Swapping residues in an antibody Fv against a NIPSNAP family protein

The starting design was an antibody Fv set against a NIPSNAP family protein from an Alphaproteobacteria bacterium. Every structure and binding outcome here is a prediction, with no experimental affinity data behind it.

Target: MLYELRTYNAAPGKIDALNARFRDHTCDLFAKHGIGVAGFWINRADPNQLIYICTFQDAAQMESAWATFRDDPDWQKAKGESERDGPLVSSIESVVMDPTDYSTMA

Starting design: VH: EVQLVESGGGLVKPGGSLKLSCTASGFTFSKYIMSWVRQTPEKRLEWVAFIFPDGDLIYYPDTVKGRFTISRDNAENTLYLQMSSLKSEDTAIYYCARIGSGTPDYWGLGTTLTVSS VL: DIQMTQSPSSLSASLGGRVTITCKASQDIVGELAWYQHKPGKGPRLLIHYASRLQPGIPSRFSGSGSGRDYSFSISNLEPEDVATYYCLQDLNGFSFGAGTKLELK

Predicted structure:
């Protein structure tokens, strides 16, 4: 099992729109493309920061899952519609992680 | 075979207008996001506009917003770029591009716009 | 906007040799990077998308790699038709191109 920590810094004033896109579109598209999710969080110290953890079988499945997700016309439309007035996300950080043997999610 | 053929380039004075066309063949034009990308005399590539398949979502960089209008005619497989209030900085080769897998996957040969006194 | 720093601006190499070109993004672009070949009088040609995926019909002597902000493109077994200018492109938010690398043969 492979994990990816993704940290999104929303563009100014865009955190509610970003959350709406995840709620209304992105979560279903993740499921469609085999991108598992352990959870979504808002950083309590910086409410503009959305943090989530994806789950994958291995590195090959992770690469394929993101590739098919980014090519999906439904995702392209959802992203385009939500970003009519500019990007929702200023920056993204990604850390790919292996579980430890004491992790309850392993 | 995917083909994109640009036309309508020429010499224009500052403040002038020009409309570019791009005729597409070899694919289902109405299914693809289309774009204009330009190459400056300094050989820099800059995106100019995107238009979604049904024409309802359109994007421009700030450098051309309000001056350029992208449009498409899906019945005629043709992409357009109406340019107005032209500046010397708009001098470039303009490429029509199809967006596949999130990136320009096929480009035309380009048509040249020169903005000069 | 995401800035792309491409290096080197030019290079010269021998037939049958290997070259490597790099692009650095101003922020994490999570693999959203493409490589183009451009010859005078022609349109740019997509070689690689999503950092490492070869376009259909592109020879395997072209390769790409990288993650985060740092990406590399390599050509092995250089041939005369590889004389061109090469560009990287980030396609995460809008399009930002690198400044290009002019490749010449000795």
């Amino acid at each position: 099992m492979l994990y990816e920590l993704r940290t999104y810094n929303a563009a100014p004033g865009k955190i509610d729109a970003l959350n709406a896109r995840f709620r209304d579109h992105t979560c279903d598209l993740f499921a469609k493309h085999g991108i598992g999710v352990a959870g979504f969080w808002i950083n309590r110290a910086d409410p503009n920061q959305l943090i989530y953890i994806c789950t994958f079988q291995d590195a090959a499945q992770m690469e394929s899952a993101w590739a098919t997700f980014r090519d999906d016309p439904d995702w392209q439309k959802a992203k385009g519609e939500s970003e009519r007035d500019g990007p929702l996300v200023s920056s993204i950080e990604s850390v790919v992680m292996d579980p430890t043997d004491y992790s309850t999610m392993a | 075979e995917v083909q994109l053929v640009e036309s309508g380039g020429g010499l224009v004075k500052p403040g002038g207008s020009l409309k570019l066309s791009c005729t597409a063949s070899g694919f289902t034009f109405s299914k693809y996001i289309m774009s204009w990308v330009r190459q400056t005399p300094e050989k820099r590539l800059e995106w100019v506009a995107f238009i979604f398949p049904d024409g309802d979502l359109i994007y421009y960089p700030d450098t051309v917003k309000g001056r350029f209008t992208i449009s498409r005619d899906n019945a005629e497989n043709t992409l357009y770029l109406q340019m107005s209030s032209l500046k010397s900085e708009d001098t470039a080769i303009y490429y029509c591009a199809r967006i596949g897998s999130g990136t320009p996957d096929y480009w035309g040969l380009g048509t040249t716009l020169t903005v000069s006194s | 906007d995401i800035q792309m720093t491409q290096s080197p601006s030019s290079l010269s190499a021998s037939l049958g040799g290997r070259v490597t070109i790099t692009c650095k993004a101003s922020q994490d672009i999570v693999g959203e990077l493409a490589w183009y070949q451009h010859k005078p009088g022609k349109g740019p040609r997509l070689l690689i998308h999503y950092a490492s995926r070869l376009q259909p019909g592109i020879p395997s002597r072209f390769s790409g790699s990288g993650s985060g902000r740092d990406y590399s493109f390599s050509i092995s077994n250089l041939e005369p038709e590889d004389v061109a200018t090469y560009y990287c492109l980030q396609d995460l938010n809008g399009f930002s191109f690198g400044a290009g690398t002019k490749l010449e043969l000795k």

The heavy chain (HC) and light chain (LC) are each numbered sequentially. HC CDR-H2 lay along the target helix running from Gln76 to Glu83, where HC Asp54 and Asp56 formed salt bridges with Lys77. On another helical stretch, target Arg70 met HC Ser101 and LC Glu32, Tyr50 and Asp91. LC CDR-L1 reached the target strand from Ser90 to Ser94. Each step tested a swap on the incumbent, the best design up to that point.

The run began with HC p.Gly102Ala in CDR-H3, where glycine only grazed target Arg70, Asp71 and Gln76. The model expected binding to rise, and this became the incumbent. Alanine touched those residues just as lightly, while LC Arg53 settled against target Glu63 and LC Ser52 lost its hydrogen bond there. The contacts offered no clear explanation, though replacing glycine may have steadied the loop.

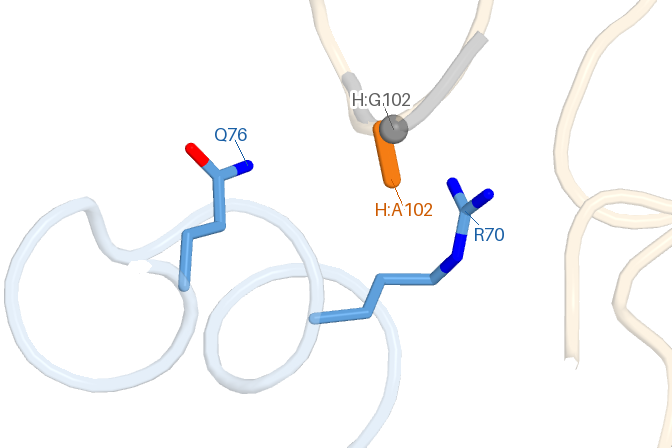
HC p.Gly102Ala near target Arg70 and Gln76, with the old side chain gray, the new one orange and target residues blue. The close-ups each come from a single predicted structure, whose polar contacts are dashed; only those that persist from model to model count as bonds in the text.

Next door, HC p.Ser101His replaced a serine that hydrogen-bonded to target Arg70 and Asp71. The result was flagged as probably tighter than the incumbent and was carried forward. Histidine kept hydrogen bonds to both and also packed against Asp71, although LC Arg53 stopped packing on Glu63. The ring plausibly added contact surface while remaining polar enough for this charged patch.

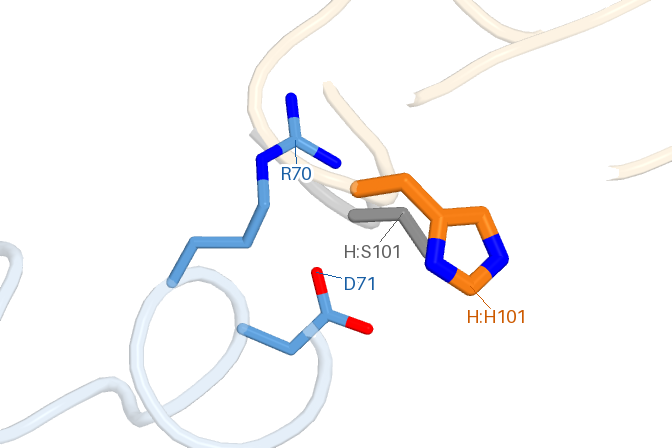
HC p.Ser101His with target Arg70 and Asp71.

LC p.Tyr50Trp changed a CDR-L2 tyrosine that rested on target Glu63, Trp66, Ala67 and Arg70. It left the Fv a much weaker predicted binder. Tryptophan touched the same residues, so the contacts alone did not account for the drop. The larger ring may have fitted the helix surface less well.

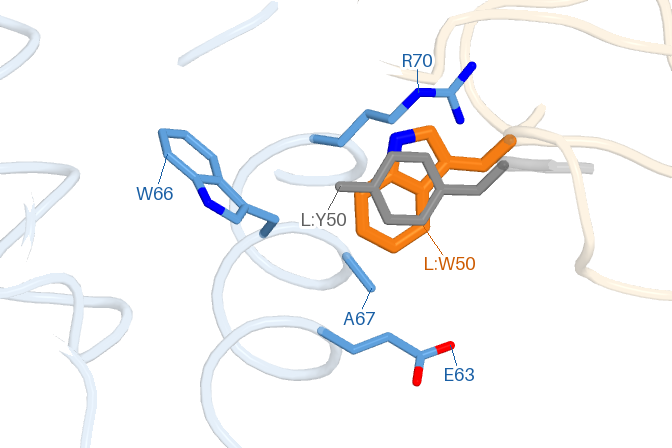
LC p.Tyr50Trp with target Glu63, Trp66, Ala67 and Arg70.

In CDR-H2, HC p.Phe52Leu removed a ring lying against target Gln76 and Lys77. The target was predicted to find this variant a far looser partner. Leucine merely brushed Gly80, HC Asp54 and Asp56 lost their salt bridges to Lys77, and Asp56 lost its backbone hydrogen bond with Arg84. The flat ring probably supported the loop against the helix in a way that a shorter, branched side chain could not.

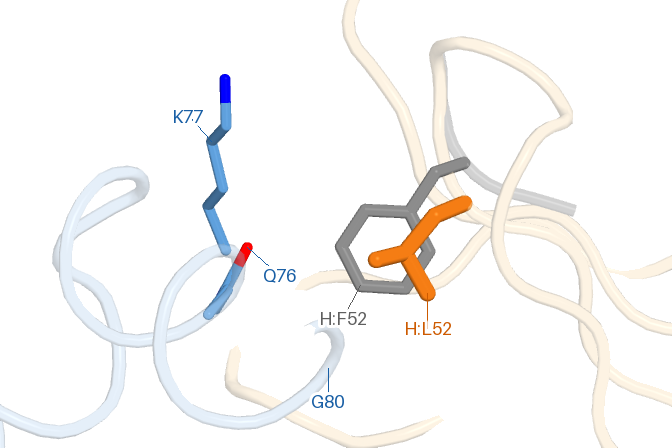
HC p.Phe52Leu with target Gln76, Lys77 and Gly80.

HC p.Ile33Leu altered a CDR-H1 residue in glancing contact with target Gln76. Relative to the incumbent, the modelled interaction was neither stronger nor weaker, so isoleucine stayed. Leucine made the same faint contact, suggesting that branching mattered little at this edge.

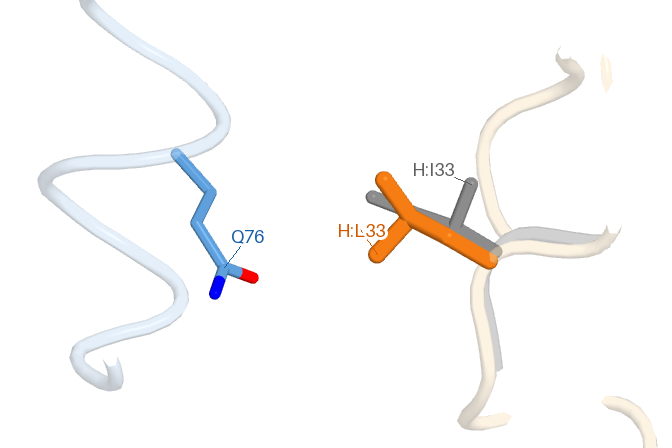
HC p.Ile33Leu beside target Gln76.

LC p.Leu92Ser, in CDR-L3, replaced a leucine packed against target Ile92. The swap roughly preserved predicted binding and was not kept. Serine gave up that packing and only skimmed Lys79, while LC Asn93 gained a hydrogen bond to the backbone of target Val89. Either the hydrophobic contact was worth little or the new bond offset its loss.

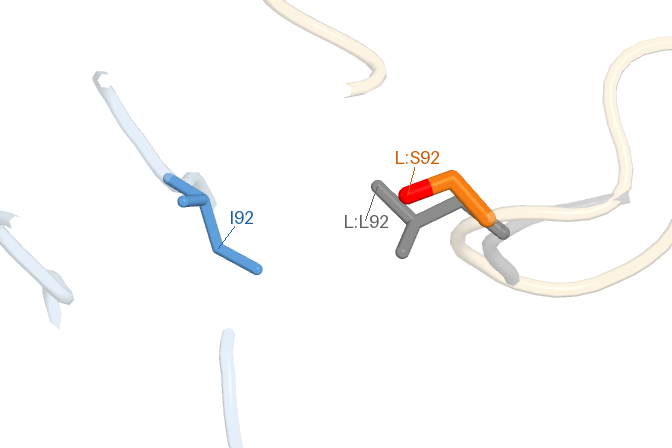
LC p.Leu92Ser beside target Ile92.

With LC p.Arg53Lys, the run tested a CDR-L2 arginine that, in the incumbent, formed a salt bridge with target Glu63 and leaned on Ala67. The model expected binding to fall. Lysine packed on Glu63 without the salt bridge or the Ala67 contact, and LC Tyr50 came away from Glu63. Charge alone was evidently insufficient; arginine's reach and broad guanidinium group probably mattered.

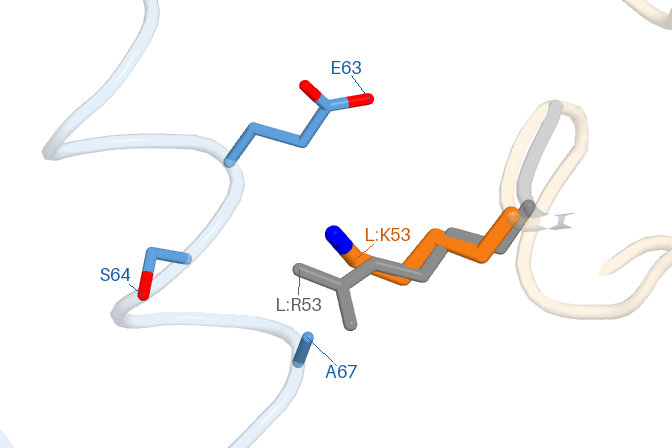
LC p.Arg53Lys with target Glu63, Ser64 and Ala67.

LC p.Asn93Arg changed a CDR-L3 asparagine that by then sat only loosely against target Pro87 and Val89. It was flagged as probably far looser than the incumbent. Arginine packed on Pro87, but LC Gln27 lost its hold on target Ser90 and Ser91, and LC Asp28 came off Ile92. The long, positive side chain seems to have disturbed the seating of CDR-L1 on the strand.

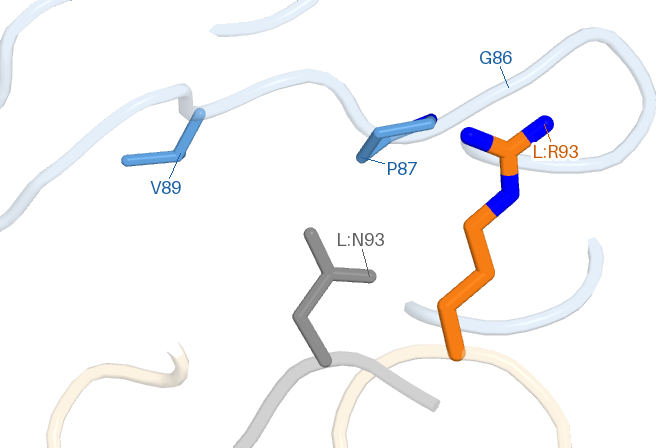
LC p.Asn93Arg with target Gly86, Pro87 and Val89.

LC p.Asn93Glu put the opposite charge in place of the same lightly engaged asparagine. This left the Fv an about equally good predicted binder, and the incumbent stood. Glutamate formed a salt bridge with target Lys79 but also approached Glu83, so attraction and repulsion may have cancelled. The nearby lysine could also help explain why arginine had fared so differently.

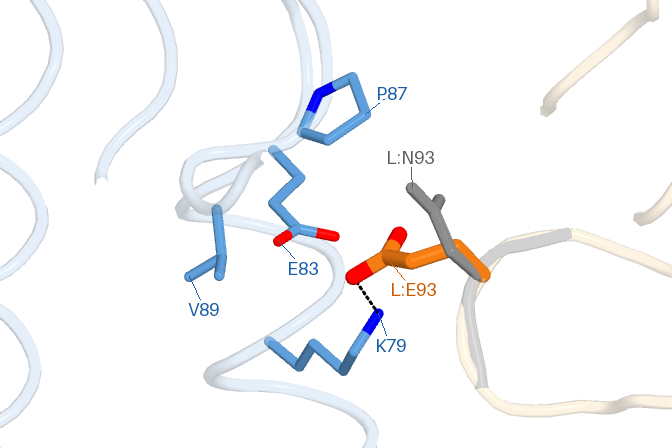
LC p.Asn93Glu with target Lys79, Glu83, Pro87 and Val89.

HC p.Tyr59Leu replaced a CDR-H2 tyrosine that lay on target Gly80 and hydrogen-bonded to its backbone. The target was expected to find this an essentially unchanged partner, and the swap was set aside. Leucine lost both interactions and only grazed Glu83 and Arg84. Apparently the tyrosine contributed less than its tidy contacts implied.

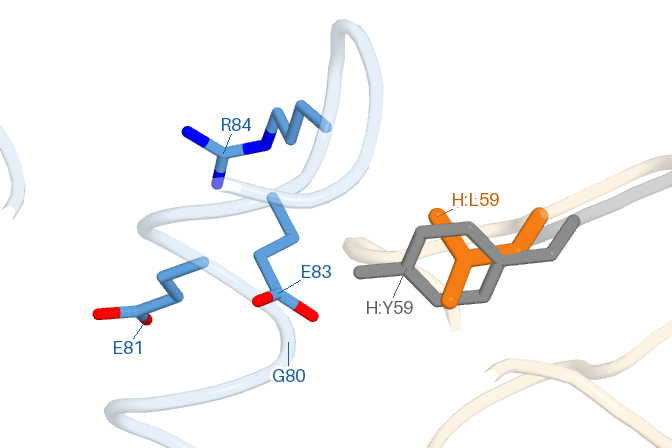
HC p.Tyr59Leu with target Gly80, Glu81, Glu83 and Arg84.

HC p.Ala102Ser revisited the alanine in light contact with target Arg70, Asp71 and Gln76. The predicted interaction was about as strong as the incumbent's, and alanine remained. Serine added a hydrogen bond to the Arg70 backbone, perhaps only repaying the cost of taking its hydroxyl out of water. Either small residue may restrain the loop more than glycine did.

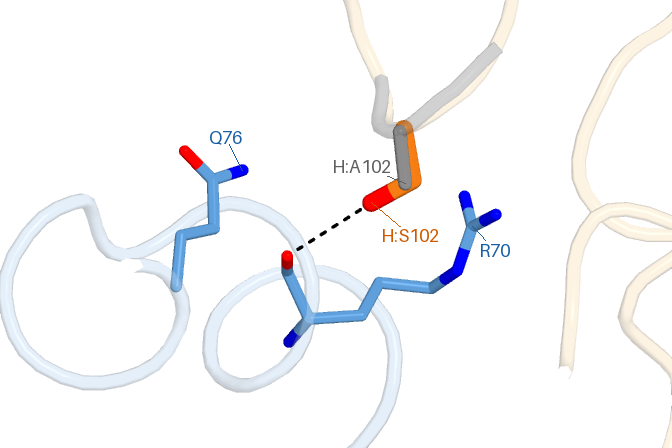
HC p.Ala102Ser near target Arg70 and Gln76.

In CDR-L1, LC p.Gln27Asn shortened a side chain that hydrogen-bonded to the backbone of target Ser90 and packed on Ser91. The swap loosened predicted binding. Asparagine scarcely reached either serine, and LC Tyr50 lost contact with Glu63, though LC Asn93 picked up the Val89 backbone. The amide probably needed glutamine's extra methylene to reach the strand.

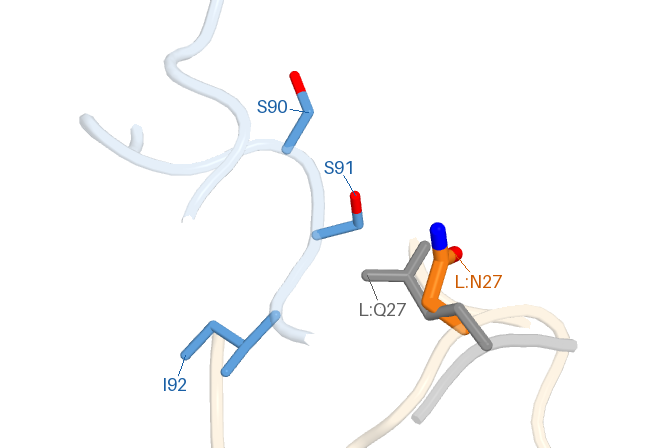
LC p.Gln27Asn with target Ser90, Ser91 and Ile92.

LC p.Asp28Ala trimmed an aspartate that lay against target Ile92 and Glu93 and hydrogen-bonded to the Ser94 backbone. The model expected binding to drop. Alanine still touched Glu93 and made a backbone-to-backbone bond with Ile92, and LC Asn93 bonded to Val89. However, the Ser94 bond disappeared, as did the links from LC Gln27 to Ser90, LC Tyr50 to Glu63 and HC Asp56 to Arg84. The carboxylate likely helped fix the Fv's position on the strand.

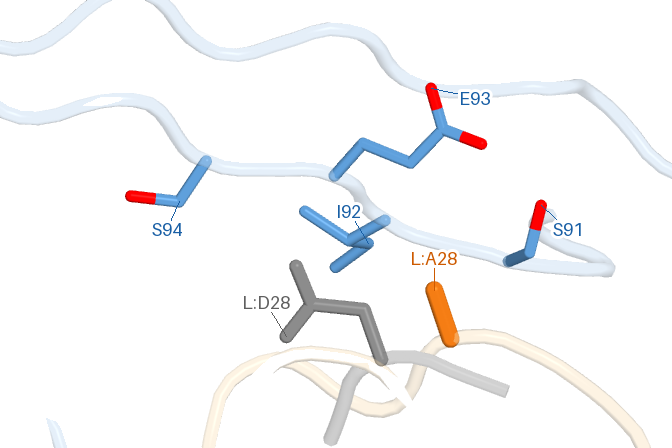
LC p.Asp28Ala with target Ser91, Ile92, Glu93 and Ser94.

LC p.Val30Gln exchanged a CDR-L1 valine nestled against target Arg6 and Ile92. It was flagged as probably much looser than the incumbent. Glutamine hydrogen-bonded to Arg6 and still touched Ile92, but LC Gln27 and Asp28 lost their packing along the strand. A longer, polar residue seems to have crowded a spot suited to a compact hydrophobe.

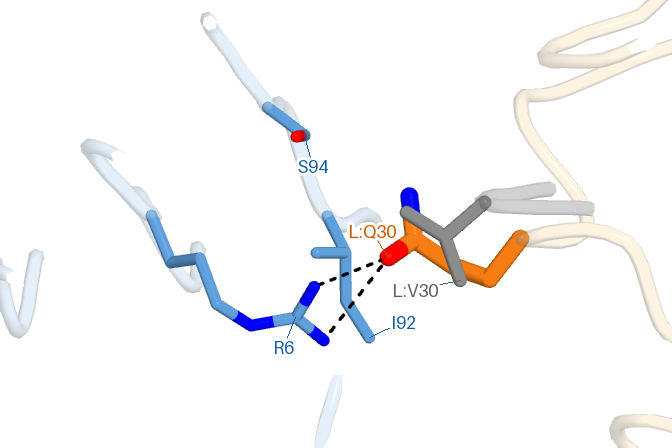
LC p.Val30Gln with target Arg6, Ile92 and Ser94.

HC p.Leu57Tyr enlarged a CDR-H2 residue that lay across target Lys77, Gly80, Glu81 and Arg84. It left the Fv a weaker predicted binder. Tyrosine gained a hydrogen bond to Glu81 but no longer touched Lys77. HC Phe52 and Asp54 also lost Lys77, and HC Asp56 lost Arg84. The ring probably disrupted the arrangement around the lysine, costing more than the new bond returned.

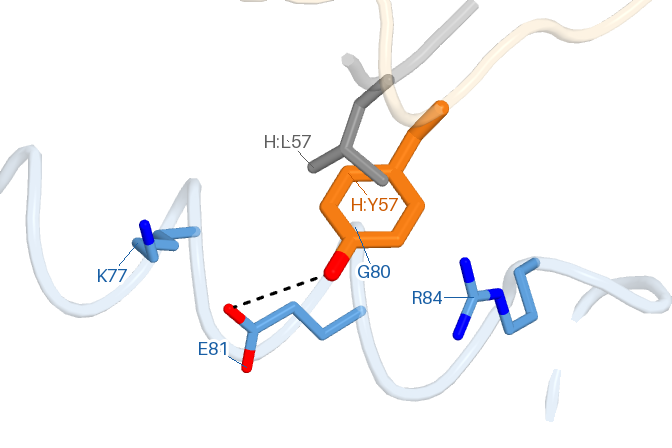
HC p.Leu57Tyr with target Lys77, Gly80, Glu81 and Arg84.

LC p.Tyr50Ile returned to the tyrosine covering target Glu63, Trp66, Ala67 and Arg70. The target was predicted to find it a much looser partner. Isoleucine retained Ala67 and Arg70 but lost Glu63 and Trp66. Taken with tryptophan, this suggested a need for tyrosine's particular size and shape, and possibly its hydroxyl.

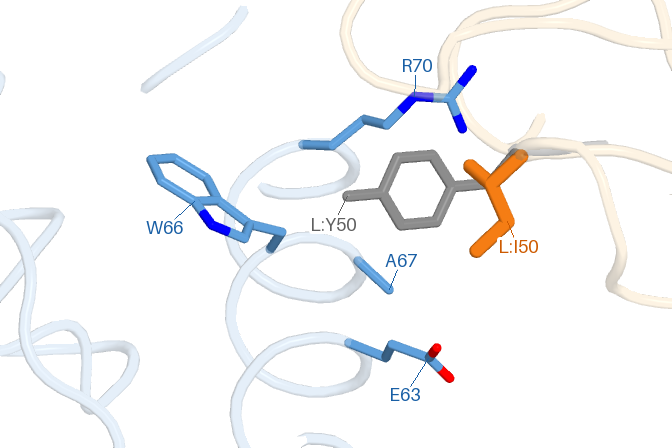
LC p.Tyr50Ile with target Glu63, Trp66, Ala67 and Arg70.

LC p.Gly31Arg added a side chain at a CDR-L1 position with no stable target contact. The modelled interaction became stronger, and this variant took over as the incumbent. Arginine made no lasting contact either, so the interface did not explain the gain. A less flexible loop or longer-range attraction to acidic target residues might have contributed.

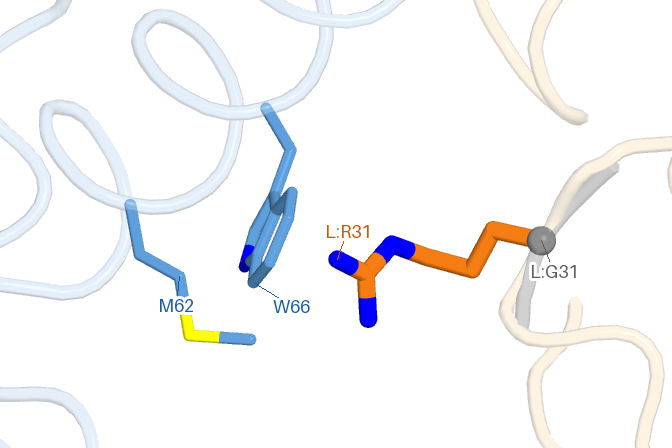
LC p.Gly31Arg with target Met62 and Trp66.

HC p.Phe52Leu was then tried on this new incumbent, where the ring still rested on target Gln76 and Lys77. The swap loosened predicted binding, though less severely than before. Leucine packed on Gly80 instead, HC Leu57 lost that contact, and HC Asp54 came close to the like-charged Glu81. LC Arg31 gained a salt bridge to Glu63 and LC Asn93 a bond to the Val89 backbone, but these apparently could not make up for the missing ring.

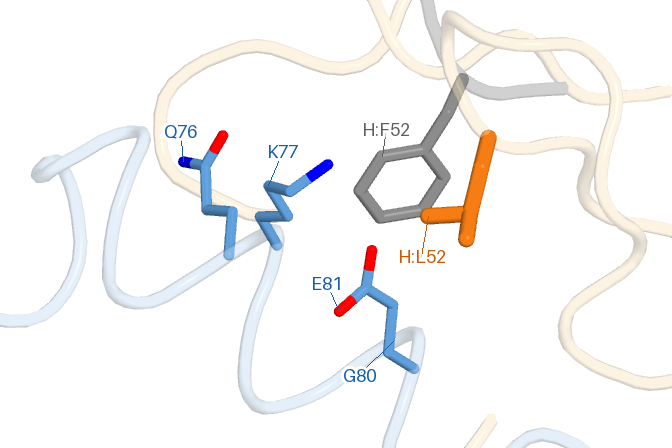
HC p.Phe52Leu with target Gln76, Lys77, Gly80 and Glu81.

The best design overall carried HC p.Gly102Ala + p.Ser101His and LC p.Gly31Arg. It was predicted to bind far better than the start, with a confidently modelled interface.

Final design: VH: EVQLVESGGGLVKPGGSLKLSCTASGFTFSKYIMSWVRQTPEKRLEWVAFIFPDGDLIYYPDTVKGRFTISRDNAENTLYLQMSSLKSEDTAIYYCARIGHATPDYWGLGTTLTVSS VL: DIQMTQSPSSLSASLGGRVTITCKASQDIVRELAWYQHKPGKGPRLLIHYASRLQPGIPSRFSGSGSGRDYSFSISNLEPEDVATYYCLQDLNGFSFGAGTKLELK

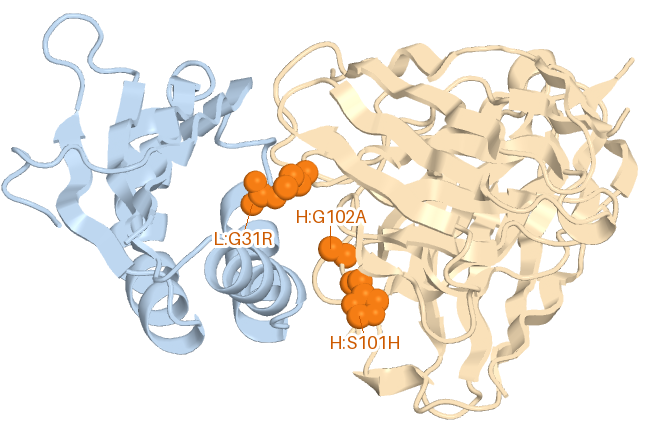
The final complex, with the target pale blue, the binder pale orange and the side chains that differ from the start as orange spheres.

Against this target, the predictions favored close fit on both helical stretches and the strand. Around target Lys77, they favored phenylalanine at HC 52 and leucine at HC 57, beside the salt-bridging HC Asp54 and Asp56. From target Glu63 to Asp71, they favored tyrosine at LC 50, arginine at LC 53 and a polar ring, histidine, at HC 101. LC Glu32 and Asp91 paired with Arg70, although neither was varied. Along the strand, the preferences were a long amide at LC 27, aspartate at LC 28 and compact valine at LC 30. Alanine or serine at HC 102 and arginine at LC 31 were preferred to glycine, for uncertain reasons, while HC 33, HC 59 and LC 92 tolerated the swaps tried.

The predictions argued against resizing the aromatics at HC 52 and LC 50, shortening the side chains that reach the strand, and adding bulk at HC 57 or LC 30. They also disfavored arginine at LC 93, where glutamate was tolerated. A new hydrogen bond or salt bridge was no guarantee of better predicted binding, particularly when neighboring residues lost their grip.